# Mutating a minibinder against a NADAR domain-containing protein

The target is a NADAR domain-containing protein: MAITNFSGDYKFLSNFFKCEIEYEGDVYPSVEHAFQAAKTFDRDERKRLLSDKNPLVAKRVGRKVKLRSDWEEVKYNIMYTLVLQKFKNDELRRLLLDTGTNKLIEENNWHDNYWGKCICTECNGDGKNNLGLILQKVRDEIVEPSG

The starting minibinder is: DEEAKELFKEIKAGMDREDRDDLFEAIVYLGNNYNDQSEEEFKSDAKKLAKLLSPKSDEEAKKYAEILEKLGKKIAKLFNEDGKKVNEILKKLQ

All structures and binding effects described here are predicted by computation, and none has been measured in a laboratory.

## E to M at position 18 and K to R at position 91

In the starting design, our first running best, binder E18 forms a salt bridge with target R63. Binder K91 lies against target I119, C120 and T121, hydrogen-bonding to the I119 backbone. Which way does affinity shift with methionine and arginine in their places?

Neither way: predicted affinity is about the same, so the starting design stays. M18 still touches target R63, while R91 keeps only target C120. The lost polar contacts appear dispensable.

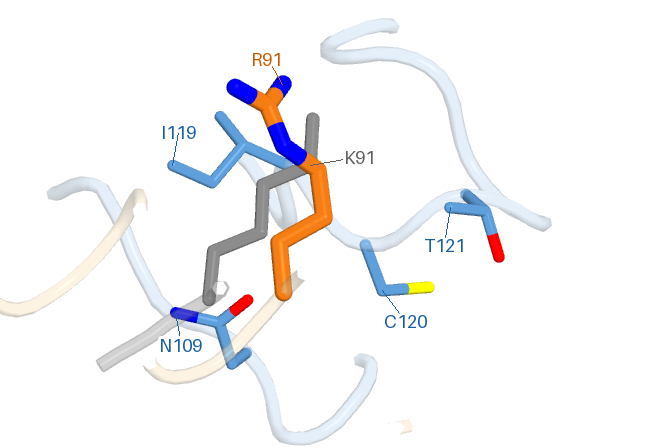
K to R at position 91, with the old side chain gray, the new one orange, and target I119, C120 and T121 blue. In every panel, a dashed line is a polar contact in that particular model; the text follows the consensus of the predictions, so the two can differ.

## E to K at position 18 and E to R at position 25

Binder E18 pairs with target R63, while binder E25 pairs with target K59 and rests on F16 and W110. Is reversing both charges a gain, a loss or neutral for binding?

It is a predicted loss, and the variant is dropped. The packing at both positions survives, but both salt bridges vanish. Positive side chains probably sit poorly near these basic target residues, though this variant alone cannot apportion the blame.

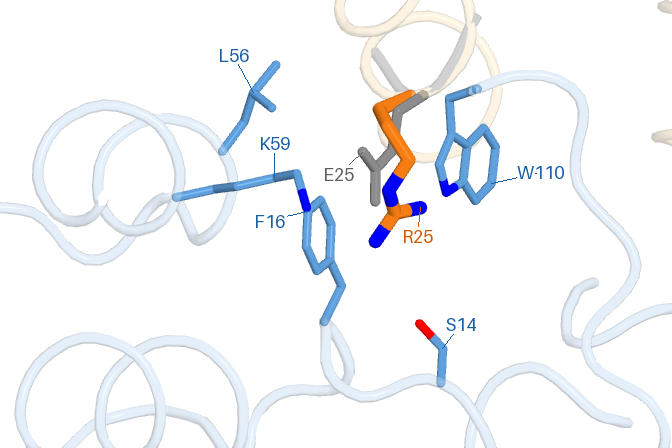
E to R at position 25, with target F16, K59 and W110.

## L to H at position 49

Binder L49, on helix 3, rests against target L56. Does histidine here give the target a stronger partner than the running best?

No, it is modelled as a weaker one, and leucine stays. H49 still meets target L56 and adds a hydrogen bond to target N54. That bond apparently cannot compensate for replacing a hydrophobic side chain with a polar ring.

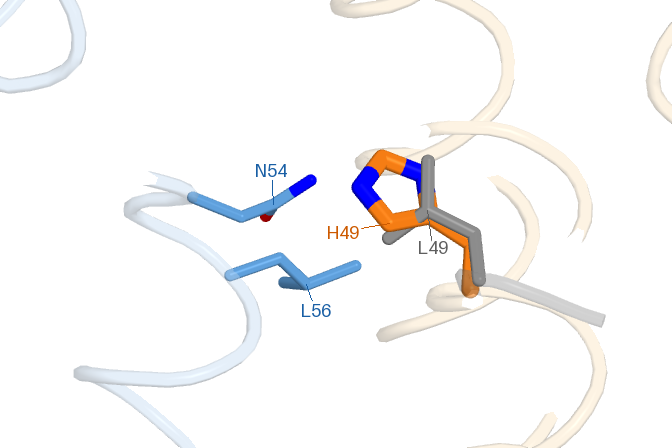
L to H at position 49, with target N54 and L56.

## N to Q at position 32

Binder N32 touches target S7 and K11 and hydrogen-bonds to the backbone of target G8. Would the glutamine variant bind less well than the running best?

No, it is expected to bind about as well, and is not adopted. Q32 loses the G8 bond but keeps the S7 contact and a bond from its own backbone to K11, which may be enough.

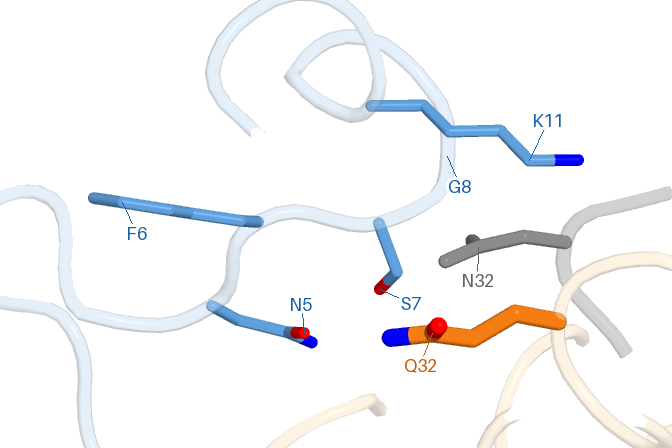
N to Q at position 32, with target S7, G8 and K11.

## D to S at position 22

Binder D22, on helix 2, forms salt bridges with both R60 and R63 of the target. Is serine likely to reinforce the interaction?

No, the predicted interaction is undermined, so aspartate remains. Short and uncharged, S22 scarcely reaches either arginine, suggesting that a negative charge shared between them is valuable.

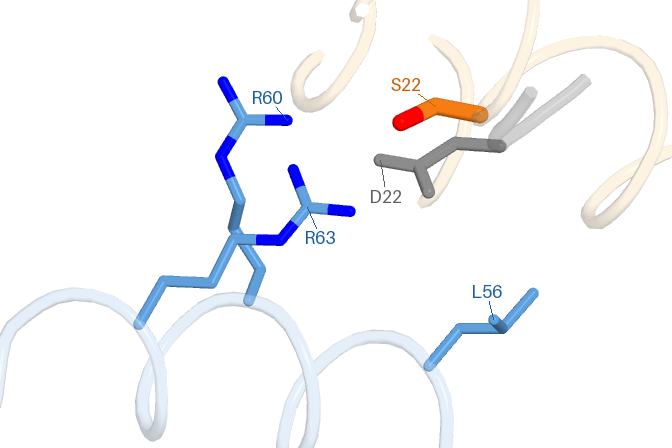
D to S at position 22, with target R60 and R63.

## E to Q at position 25

Binder E25 lies against target F16 and W110 and pairs with target K59. Glutamine has a similar shape but no charge. In which direction does affinity move?

In neither: computed affinity is essentially unchanged, and the running best stands. Q25 keeps both aromatic contacts and hydrogen-bonds to K59, so a negative charge seems unnecessary here.

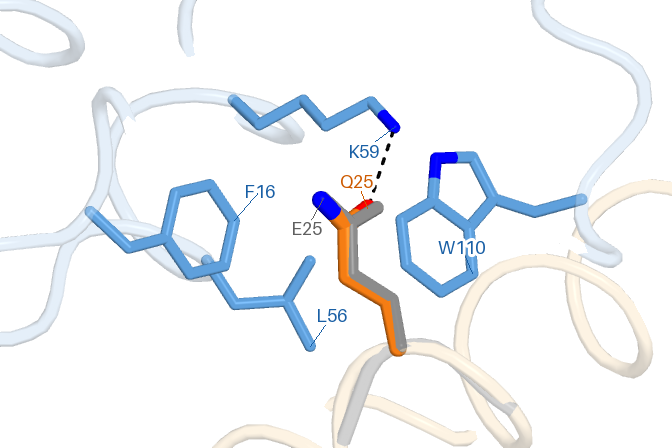
E to Q at position 25, with target F16, K59 and W110.

## L to Q at position 49

Binder L49 makes a hydrophobic contact with target L56. Would you call glutamine here a gain, a loss or neutral?

The prediction is a loss, and the mutation is discarded. Q49 still reaches L56, as histidine does. With two polar replacements faring worse, the hydrophobic character of this contact probably matters.

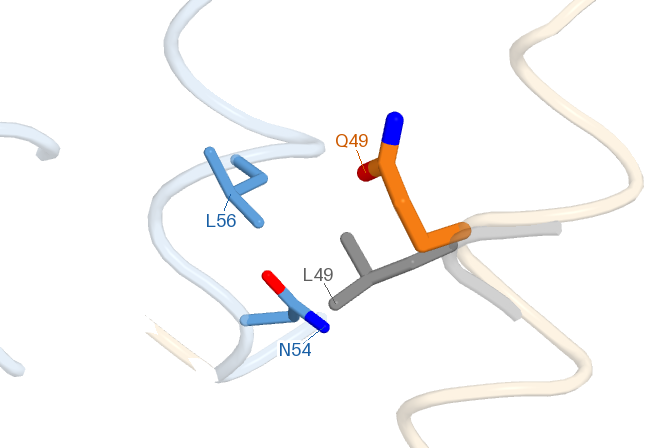
L to Q at position 49, with target N54 and L56.

## K to L at position 84 and L to F at position 90

On helix 5, binder K84 only grazes target T4 and N5, and binder L90 grazes target N109. Do leucine and phenylalanine make a stronger partner for the target?

No, the modelled partner is equivalent, and neither mutation is kept. Both new side chains remain at the fringe of the interface, and the gains and losses of contact around them seem to cancel.

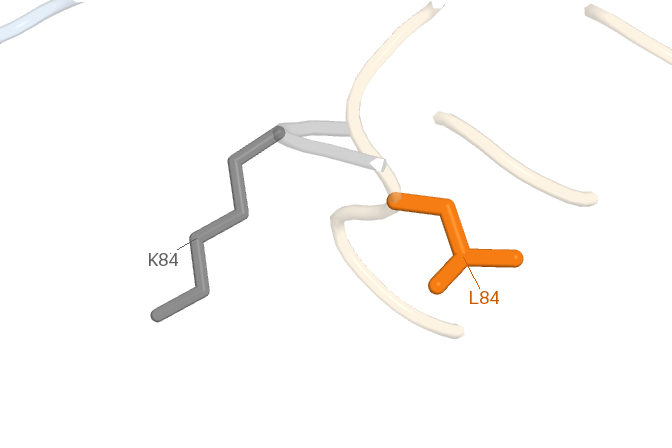
K to L at position 84, with the old binder overlaid on the new pose and no target residue near enough to draw.

## D to V at position 21

Binder D21 sits against target W110 and H111, hydrogen-bonding to the histidine. Would valine here bind less well than the running best?

Yes, it is predicted to bind less well, so aspartate stays. V21 touches only W110, and binder R17 also stops packing against target H111. Valine's side chain cannot hydrogen-bond, which likely loosens the hold on that histidine.

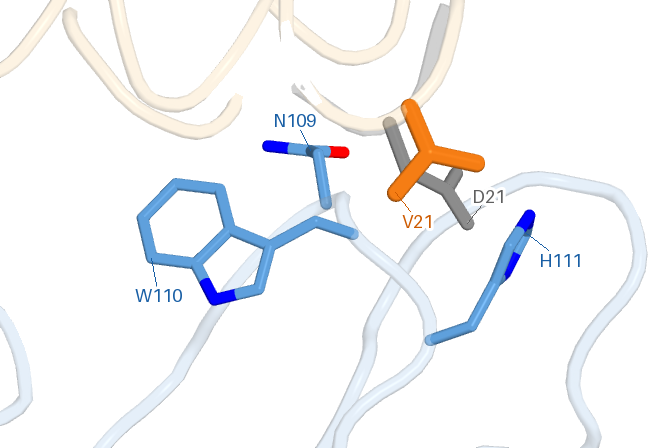
D to V at position 21, with target W110 and H111.

## D to E at position 21 and L to W at position 52

Binder D21 hydrogen-bonds to target H111, and binder L52 nestles against target L56, V57 and R60. Is enlarging both, to glutamate and tryptophan, likely to reinforce the interaction?

No, the modelled interaction is severely undermined, and the variant is rejected. E21 still touches target W110 and H111 but loses the hydrogen bond. W52 keeps leucine's partners, while nearby binder K48 loses its packing against target D52 and V57. The missing bond, tryptophan's bulk or both could be responsible.

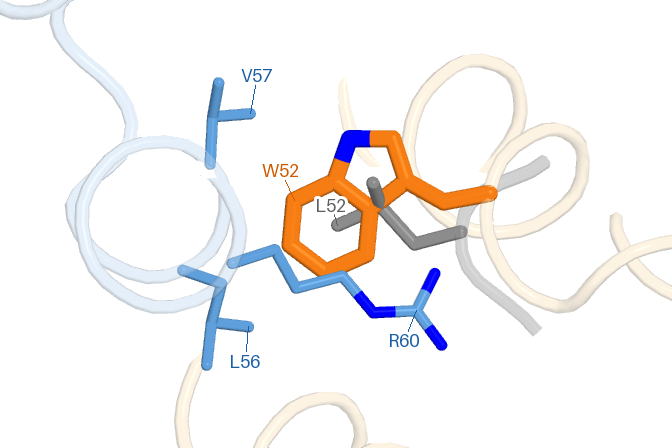
L to W at position 52, with target L56, V57 and R60.

## E to Y at position 18 and K to V at position 91

Binder E18 pairs with target R63, and binder K91 reaches along the target loop from I119 to T121. Where do tyrosine and valine take affinity?

Downward: predicted affinity drops, and both are set aside. Y18 makes no lasting target contact, and V91 touches only target I119. Losing reach to R63 or along the loop may explain this, but the effects cannot be separated.

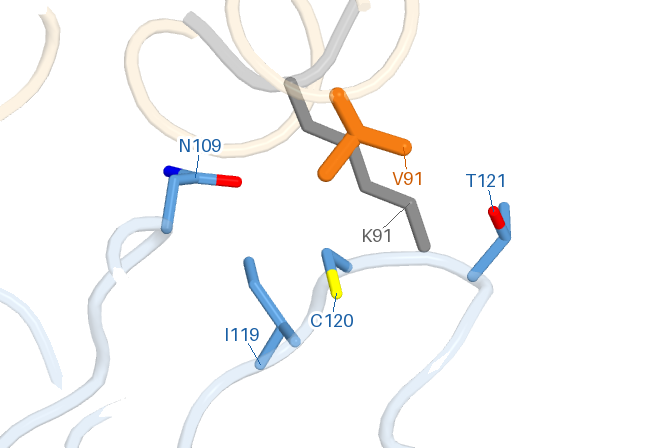
K to V at position 91, with target I119, C120 and T121.

## E to K at position 18

This time binder E18, the salt-bridge partner of target R63, becomes lysine with no accompanying mutation. Is that a gain, a loss or neutral?

It is neutral in the prediction, and glutamate stays. K18 still leans on R63 despite their like charges. This suggests that the earlier double reversal suffers from arginine at position 25, alone or in combination with this lysine.

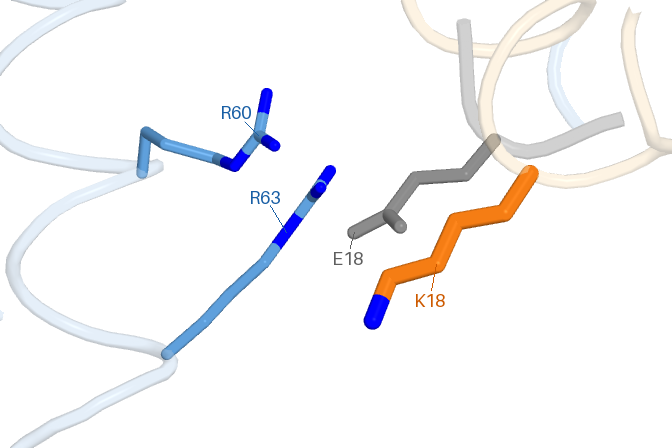
E to K at position 18, with target R60 and R63.

## K to S at position 48

Binder K48 forms a salt bridge with target D52 and also touches target V57. Does serine offer the target a stronger partner?

No, a weaker one is predicted, and lysine is retained. S48 hardly reaches D52, so the position probably benefits from lysine's length and positive charge.

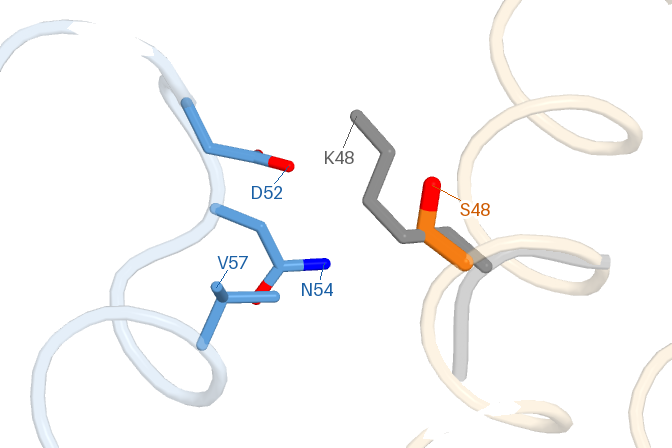
K to S at position 48, with target D52 and V57.

## D to E at position 45

Binder D45, on helix 3, only brushes target N54. Would the glutamate variant bind less well than the running best?

No, it is predicted to bind better, and becomes the new running best. E45 hydrogen-bonds to N54, probably because the extra methylene brings the same acidic group within reach. Contacts also shift on helix 5, where binder N87 gains a hydrogen bond to target E107, and these may contribute.

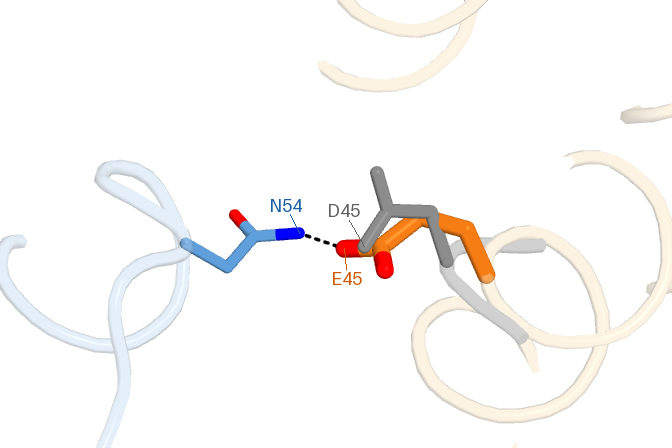
D to E at position 45, with target N54.

## L to I at position 52 and F to A at position 79

In the running best, now carrying E45, binder L52 meets target L56, V57 and R60, while binder F79 covers target S7 and G8. Are isoleucine and alanine likely to reinforce the interaction?

Yes, the computed interaction is reinforced, and both mutations join the running best. I52 keeps leucine's partners, while A79 touches only S7. Binder N32 moves its hydrogen bond from the backbone of target G8 to that of F6, and binder V86 and N87 gain contacts with target N5. Removing the aromatic ring may let this target loop settle differently, but neither mutation can be credited alone.

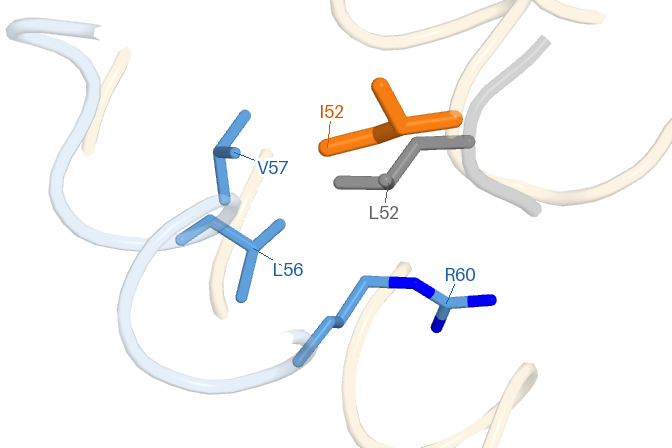
L to I at position 52, with target L56, V57 and R60.

## E to M at position 25

Binder E25 still rests on target F16 and W110 and pairs with target K59. Which way does methionine push affinity?

Neither way: expected affinity holds about level, and glutamate stays. M25 lies against target L56, K59 and W110, so nonpolar packing may make up for the lost salt bridge and F16 contact.

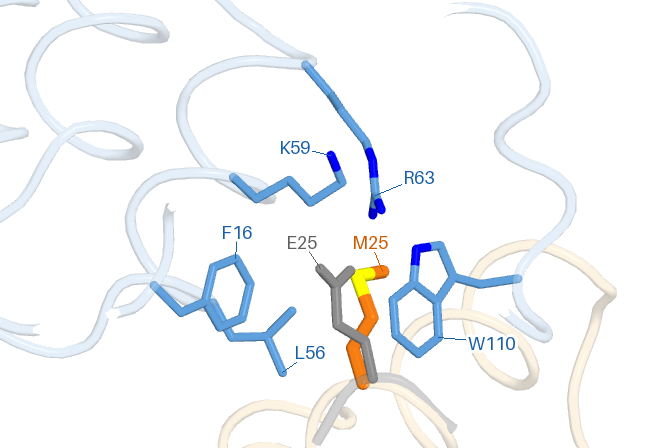
E to M at position 25, with target F16, L56, K59 and W110.

## N to Y at position 35 and G to P at position 83

Binder N35 has no consistent contact with the target, and binder G83 only skims target N5. Do tyrosine and proline amount to a gain, a loss or a neutral change?

The predicted change is neutral, and neither is carried forward. Y35 finds no steady partner and P83 remains marginal to N5, which likely explains the lack of effect.

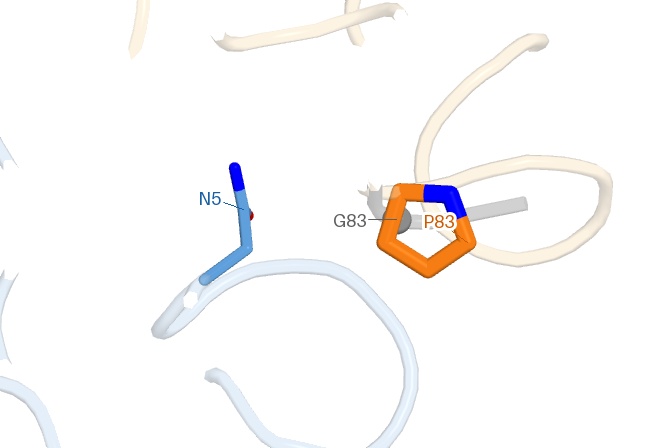
G to P at position 83, with target N5.

## What this target wants from a binder

The best design overall combines D to E at position 45, L to I at position 52 and F to A at position 79. It is predicted to bind far better than the starting design, with a confidently modelled interface.

Its sequence is: DEEAKELFKEIKAGMDREDRDDLFEAIVYLGNNYNDQSEEEFKSEAKKLAKILSPKSDEEAKKYAEILEKLGKKIAKLANEDGKKVNEILKKLQ

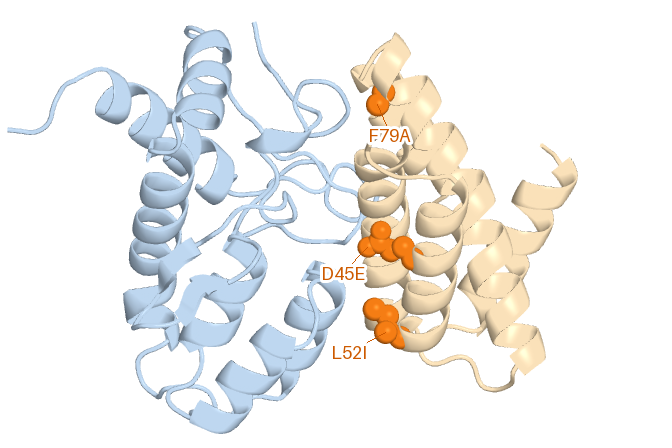
The final complex, with the target pale blue, the binder pale orange and the mutated side chains as orange spheres.

On binder helix 2, the predictions favor aspartate at position 22, facing target R60 and R63, and aspartate at position 21, hydrogen-bonded to target H111. Serine at 22 and valine at 21 each cost predicted affinity. Position 25 accepts a long acidic or neutral side chain against target W110 and K59, but arginine looks unfavorable there.

On helix 3, they favor glutamate at 45 to reach target N54, lysine at 48 to pair with target D52, and aliphatic side chains at 49 and 52 against the target's L56 and V57 patch. Polar replacements at 49 and serine at 48 are best avoided, as is, above all, tryptophan at 52 combined with glutamate at 21. Isoleucine at 52 and a small alanine at 79 are favored as a pair.

Binder positions 32, 35, 83, 84 and 90 tolerate the mutations tried without predicted benefit. Positions 18 and 91 also allow some variety, although tyrosine and valine together are disfavored, so long, flexible side chains that stay in touch with the target look safer there.